Scientist: A phenylalanine in a loop, just past a tyrosine and an arginine, marks this site on the DUF192 domain-containing protein of a Candidatus Woesearchaeota archaeon.

The target sequence is: MIKNTTKKTVIAGECKKRRNILSKTFGLMLKNNITPLLFVFRREKIIPIHTLLVKKPIDLMYLDRQMKVVDIKKGLLPYRFYTPKARAMYVLELPAGYISKSRTSVGDLVNFK

The starting minibinder is: DPVDEQDALRAVVQLSAAARRRGRGRDKRVKRLEKRAKKLLEKVIKKLPGKERKRARKASRAAFSMFEKHGDFPYVV

Structure prediction before any mutation:
């Protein structure tokens, strides 16, 4: 379960964690149903994302080392390239609309269980 | 075309896996896999309708440019 502790909302109920980038290279590509995915990195860096071969729009949430939201991209369309505005240690990939539904904004704190 | 999409997916995965094991993108195998991934992805992209095709080519160029410059392929969403 992924929670926005600042807004006291739920962002997502289930989330698969991916530390091994090889196993998640094809993450959402060609999938008809988008499931929440958390990419975990070993250090803070600029993490560009592409949606090549992705079938549906997605929401992106970038988190720093302290689990604070540092960048948001709502409704990123298939076949796009996005470079975040800030360094992050985690990227949360969600179905489109999840960021708005949870009222999540840059600066909010997030908790994973 | 589902077959073409699956082929492109496999090629991108193979490229990412090989680049991680071998480090930089200078290895001859990594270069061959990059060329294959570009070719197969273009086969899918060229069948997209007009404006979406142009946007997809831009995104593809950006992803491979980053790979060629930094040795890491951008993460797939």

Colleague: That binder has three helices and a tail. Every structure and outcome here is computed, not measured.

Scientist: Take Arg20Ile, Ala63Val and Phe73Ala together. On the target, these residues respectively graze Ile21, touch Phe81 and rest on His50.

Colleague: The mutant comes out far behind in the prediction. Ile20 meets target Ile21 and Leu22, and Val63 adds target His50, but Ala73 has no stable partner. Losing the aromatic ring may be costly, though no change is isolated.

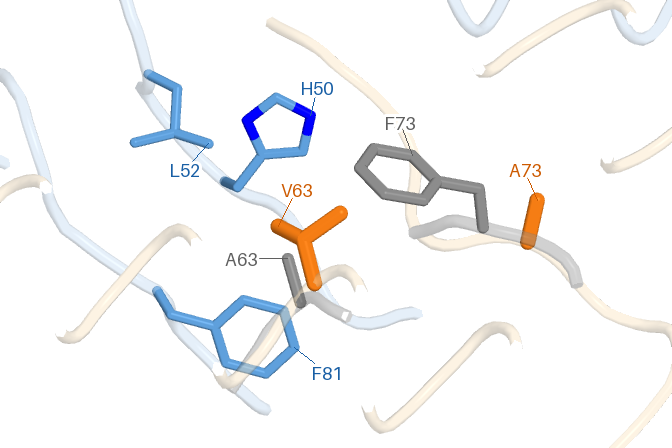
Ala63Val and Phe73Ala, with old side chains gray, new ones orange, and target His50, Leu52 and Phe81 blue. In every panel, a dashed line is a polar contact in that particular model; some don't hold up in repeat predictions, and the text doesn't count them.

Scientist: What about Tyr75Glu? This tail tyrosine touches target Ile21, Phe41 and Ile47, with a backbone hydrogen bond to His50.

Colleague: It is predicted to be neutral. Glutamate lies against target Lys24 and His50, perhaps offsetting the lost ring contacts.

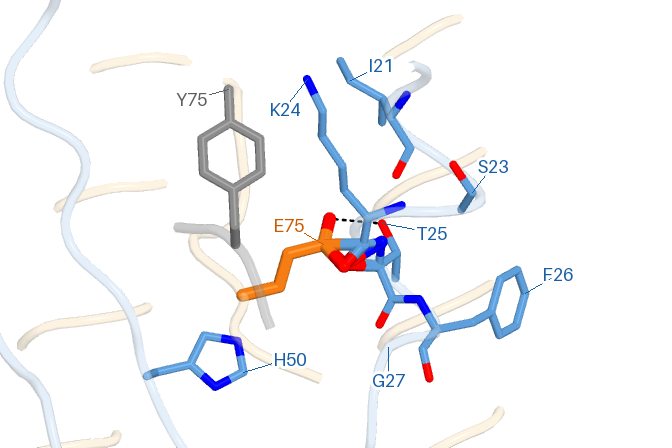
Tyr75Glu near target Ile21, Lys24 and His50.

Scientist: And Val76Pro? The valine sits among target Thr25, Phe26, Met29 and His50.

Colleague: That is expected to reduce affinity. Proline keeps only Thr25 and His50 of those partners, so it probably covers less hydrophobic surface.

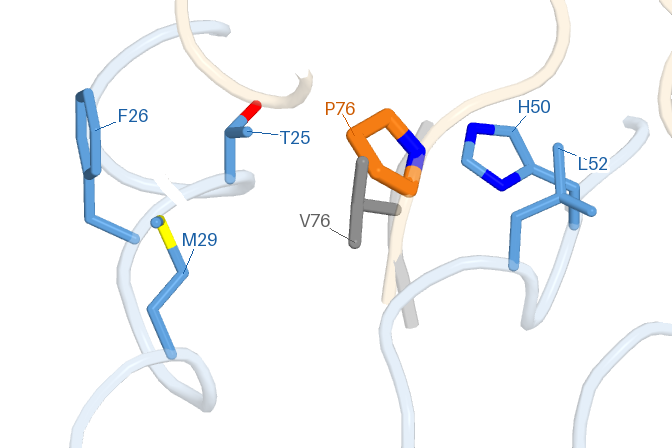
Val76Pro with target Thr25, Phe26, Met29 and His50.

Scientist: Suppose Ala17Val, Ala59Glu and Tyr75Trp come together. The alanines respectively graze target Leu22 and touch Arg80, while the tyrosine has its original partners.

Colleague: They are predicted to be strongly deleterious. Val17 still grazes target Leu22, Glu59 shifts to target Phe81, and Trp75 adds target Lys24 and a backbone bond to Pro48. Burying a charge beside Phe81 could be the cost, but the effects are mixed together.

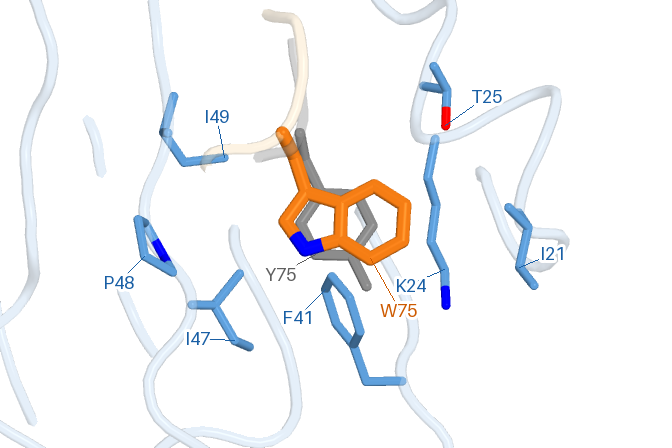
Tyr75Trp among target Ile21, Lys24, Phe41 and Ile47.

Scientist: Binder Leu9, in the first helix, contacts target Phe26, Met29 and Leu30. How does Leu9Lys fare?

Colleague: It falls behind in the prediction. Lysine hydrogen-bonds to the target's Met29 backbone and reaches Leu53, but leaves Phe26. This oily patch probably prefers an uncharged side chain.

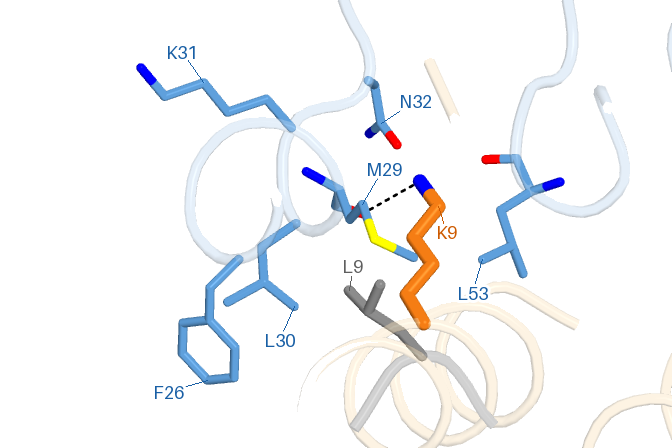
Leu9Lys beside target Phe26, Met29, Leu30 and Leu53.

Scientist: And Glu5Trp? The glutamate touches target Leu30 and forms a salt bridge with Lys55.

Colleague: Affinity is expected to drop. Tryptophan contacts target Met29 and Leu53, bonding to the latter's backbone. That apparently cannot repay the lost bridge and the helix's lost contacts at target Leu30 and Phe26.

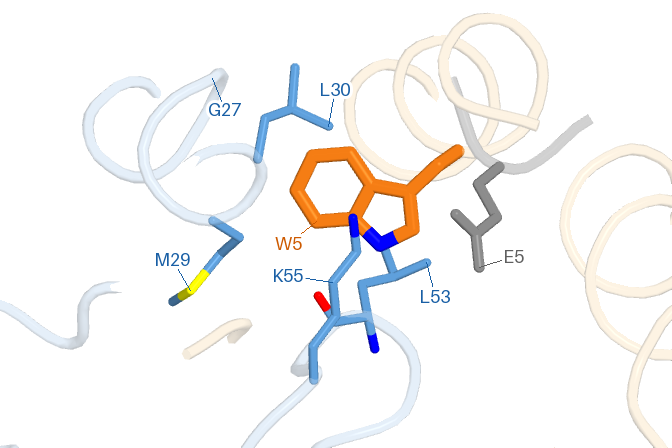
Glu5Trp with target Met29, Leu30, Leu53 and Lys55.

Scientist: In the third helix, binder Arg55 lies against target Arg80. What does Arg55Pro do?

Colleague: It is predicted to be beneficial and becomes the current lead. Proline still touches Arg80 without bringing two positive charges together. That relief plausibly outweighs proline's usual strain on a helix.

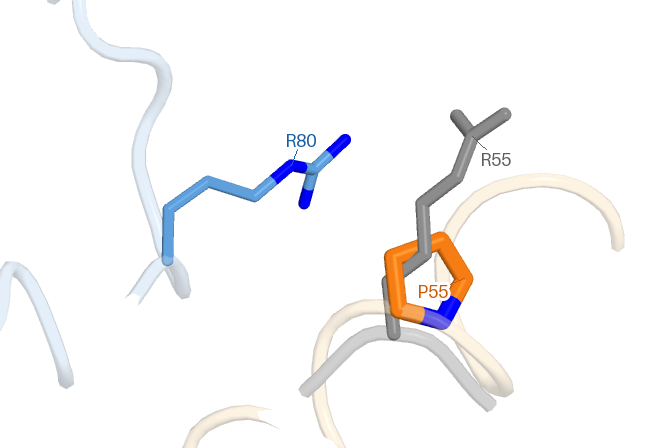
Arg55Pro beside target Arg80.

Scientist: On that lead, consider Leu9Ile, Ser16Asp and Ala56Met. Leucine occupies its oily patch, serine hydrogen-bonds to target Thr25, and alanine touches target Tyr79.

Colleague: The prediction puts this far behind. Ile9 trades target Phe26 and Leu30 for Leu53, Asp16 has no lasting contact, and Met56 adds target Leu52. Either loss in the first helix might matter.

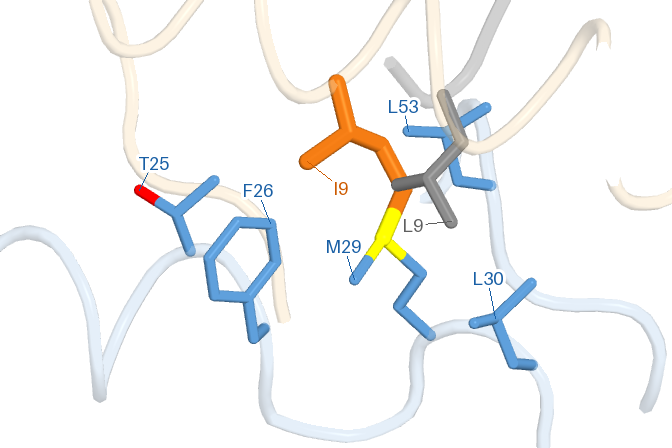
Leu9Ile near target Phe26, Met29, Leu30 and Leu53.

Scientist: What of Tyr75Glu here, where the tyrosine only brushes target Lys24 and His50?

Colleague: It comes out level in the prediction. Glutamate merely skims target Thr25, Phe41 and Pro48, so neither residue seems to contribute much.

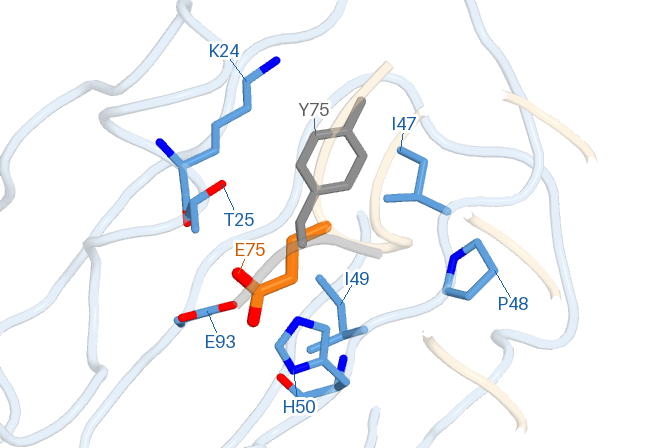
Tyr75Glu near target Lys24, Thr25, Pro48 and His50.

Scientist: And Val76Pro, with the valine now only grazing target Lys24, Thr25, Phe39 and His50?

Colleague: This time it is predicted to be neutral. Proline finds no steady partner, but a loosely placed valine presumably leaves little to lose.

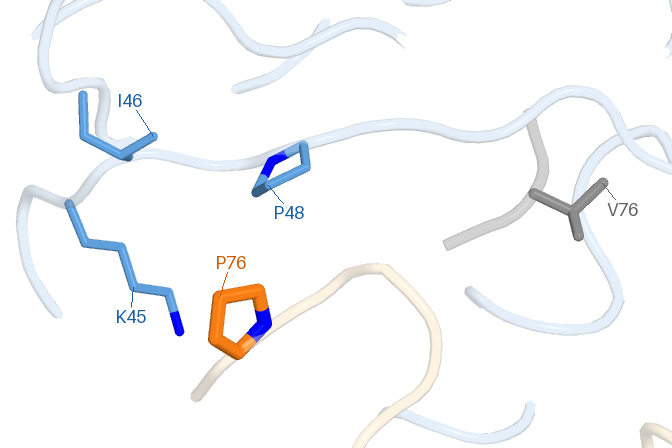
Val76Pro near target Lys45, Ile46 and Pro48, with the old binder laid onto the new pose.

Scientist: How about Glu5Gln, Leu9Met and Arg20Leu? The first two residues have their original partners, and the arginine touches target Ile21.

Colleague: Expected affinity is about unchanged. Gln5 keeps target Leu30 without the salt bridge, and Leu20 skims target Ile21 and Leu22. Met9 retains all of leucine's partners, suggesting that a flexible hydrophobic chain fits.

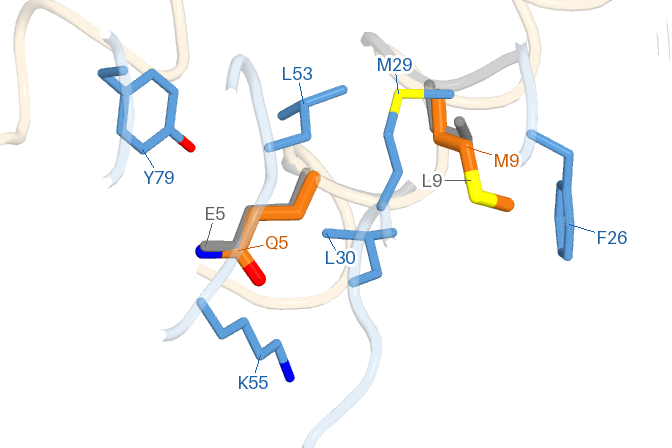
Leu9Met and Glu5Gln with target Phe26, Met29, Leu30 and Lys55.

Scientist: Binder Ser60 hardly reaches target Leu52. What happens with Ser60Phe?

Colleague: The prediction is neutral. Even the large ring only grazes Leu52, so this position is probably peripheral.

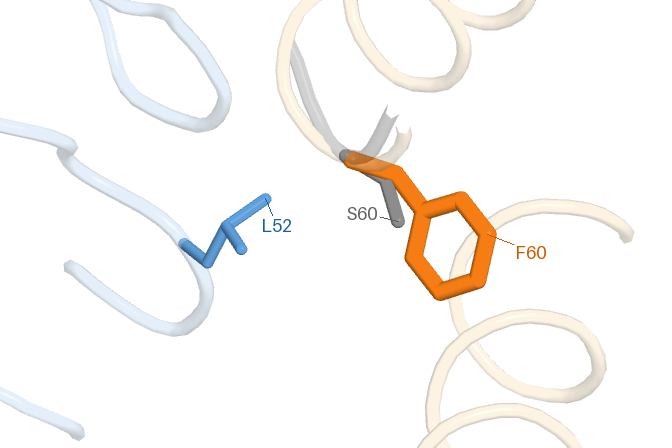
Ser60Phe beside target Leu52.

Scientist: Now take Arg20Gln, Ala63Val and Pro74Gln. On the target, arginine touches Ile21, alanine Phe81, and proline both His50 and Phe81.

Colleague: This mutant comes out ahead in the prediction and becomes the current lead. Gln20 keeps target Ile21, Val63 spans target His50, Leu52 and Phe81, and Gln74 brushes target Phe41 and Lys45. Valine may fill a gap, but it also appears in the first mutant, which trails badly, so it cannot take sole credit.

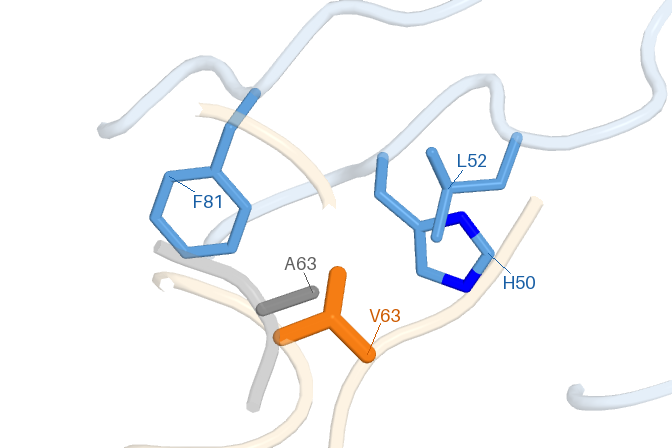
Ala63Val among target His50, Leu52 and Phe81.

Scientist: Next door, binder Ala62 also touches target Phe81. What about Ala62Phe?

Colleague: It is predicted to be deleterious. The ring contacts target Pro48 and Phe81, while binder Val63 loses Phe81. The extra bulk seems to displace its neighbor.

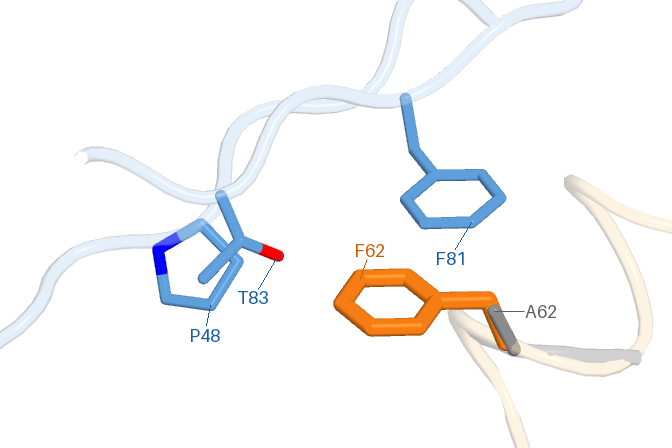
Ala62Phe with target Pro48, Phe81 and Thr83.

Scientist: And Val76Tyr? Valine now contacts target Lys24, Phe39 and Ile49, with a backbone bond to His50.

Colleague: The two come out about even in the prediction. Tyrosine keeps all that and adds target Phe41 and Ile47, while binder Tyr75 loses target Pro48, possibly cancelling the gain.

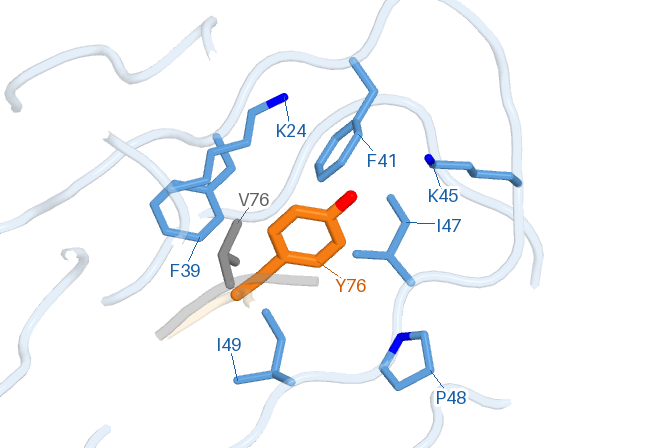
Val76Tyr among target Lys24, Phe39, Phe41, Ile47 and Ile49.

Scientist: What does Glu5Gln do alone? The glutamate still touches target Leu30 and pairs with Lys55.

Colleague: It is expected to reduce affinity sharply. Glutamine touches both but makes no salt bridge, and binder Ala8, Leu9 and Ser16 lose contacts. The charge may anchor this helix. Yet the earlier triple containing Glu5Gln is neutral, so the cost apparently depends on context.

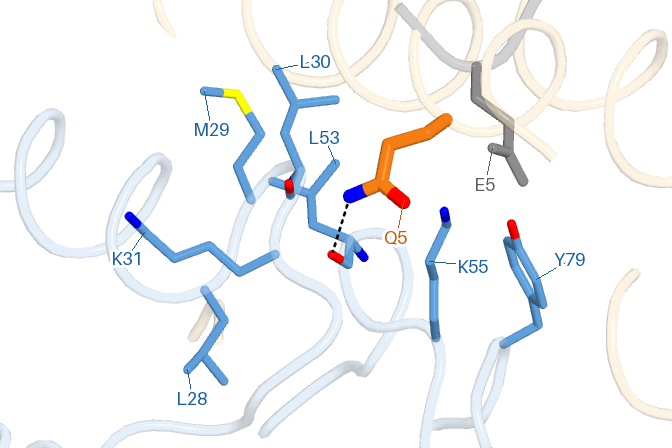
Glu5Gln near target Leu30, Leu53 and Lys55.

Scientist: In the current lead, binder Tyr75 rests on target Pro48. How does Tyr75Glu fare?

Colleague: It is expected to enhance affinity, and is carried forward. Glutamate forms a salt bridge with target Lys45, binder Gln74 gains a backbone hydrogen bond to that lysine, and binder Val76 meets target Pro48 and Phe81. Neither earlier Tyr75Glu mutant makes this bridge, which may explain the difference.

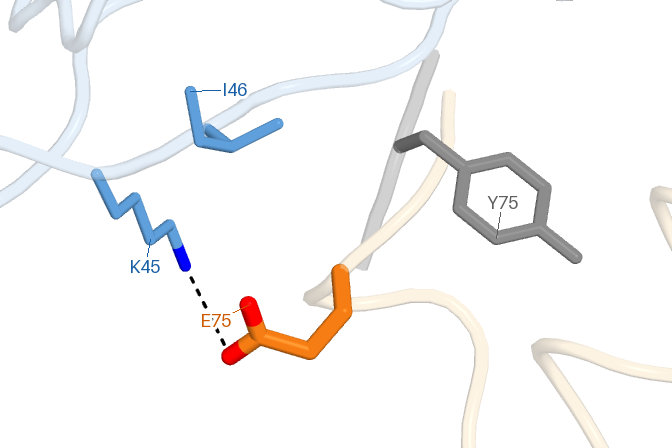
Tyr75Glu near target Lys45 and Ile46, with the old binder laid onto the new pose.

Scientist: Consider Leu48Tyr, Pro55Glu and Ala59Gly. The leucine touches target Tyr79, and the others touch Arg80.

Colleague: Together they come out behind in the prediction. Tyr48 hydrogen-bonds to target Tyr79 and Glu55 pairs with target Arg80, but Gly59 scarcely reaches either. Glycine may weaken both packing and helix, though its effect is not isolated.

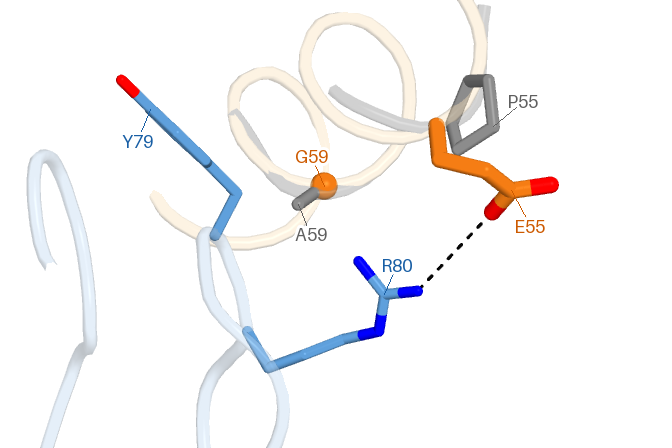
Ala59Gly and Pro55Glu near target Tyr79 and Arg80, with the old binder laid onto the new pose.

Scientist: And Ser16Phe? The serine sits against target Thr25 and hydrogen-bonds to it.

Colleague: That is predicted to be deleterious. Phenylalanine touches Thr25 without the hydrogen bond, and binder Glu75 loses its salt bridge. A small hydroxyl probably suits this spot better.

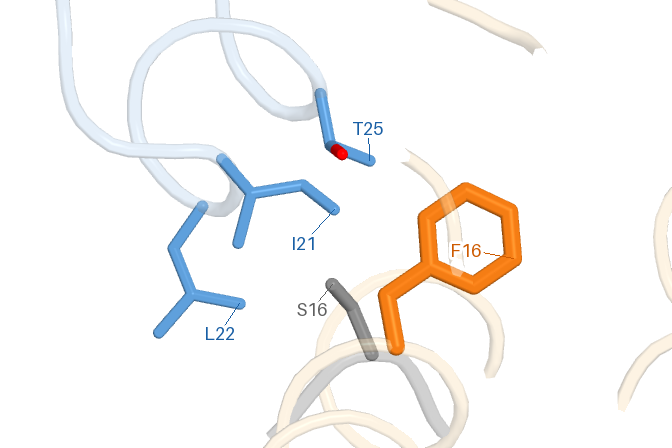
Ser16Phe beside target Ile21, Leu22 and Thr25.

Scientist: Which design is best overall?

Colleague: The one carrying Arg20Gln, Arg55Pro, Ala63Val, Pro74Gln and Tyr75Glu. It comes out far ahead of the start in the prediction, with a confidently modelled interface.

Its sequence is: DPVDEQDALRAVVQLSAAAQRRGRGRDKRVKRLEKRAKKLLEKVIKKLPGKERKPARKASRAVFSMFEKHGDFQEVV

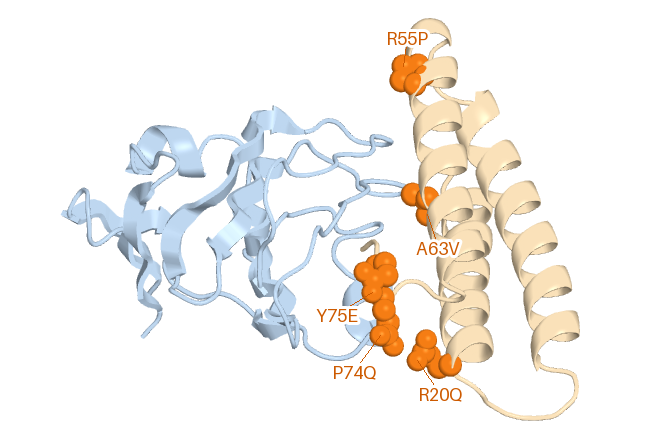
The final complex, with the target pale blue, the binder pale orange and the changed side chains as orange spheres.

Scientist: So what does this target want from a binder?

Colleague: In the first helix, the predictions favor glutamate at position 5 facing target Lys55, leucine or perhaps methionine at 9 covering target Phe26, Met29 and Leu30, and serine at 16 bonding to target Thr25.

Along the target's Tyr79, Arg80 and Phe81, they favor compact, uncharged binder residues: proline at 55, alanines at 56, 59 and 62, and valine at 63. The evidence for 56, 59 and 63 comes only from combined changes.

In the tail, they favor glutamate at 75 when it can reach target Lys45. Position 76 accepts valine or tyrosine, while binder Val77, never varied, makes backbone bonds to target Pro48 and His50.

They argue against a positive charge facing target Arg80, lysine at binder position 9, bulky rings at 5, 16 or 62, and proline at 76 when that residue is well packed. Extra contacts alone do not reliably raise predicted affinity, especially when neighboring residues lose theirs.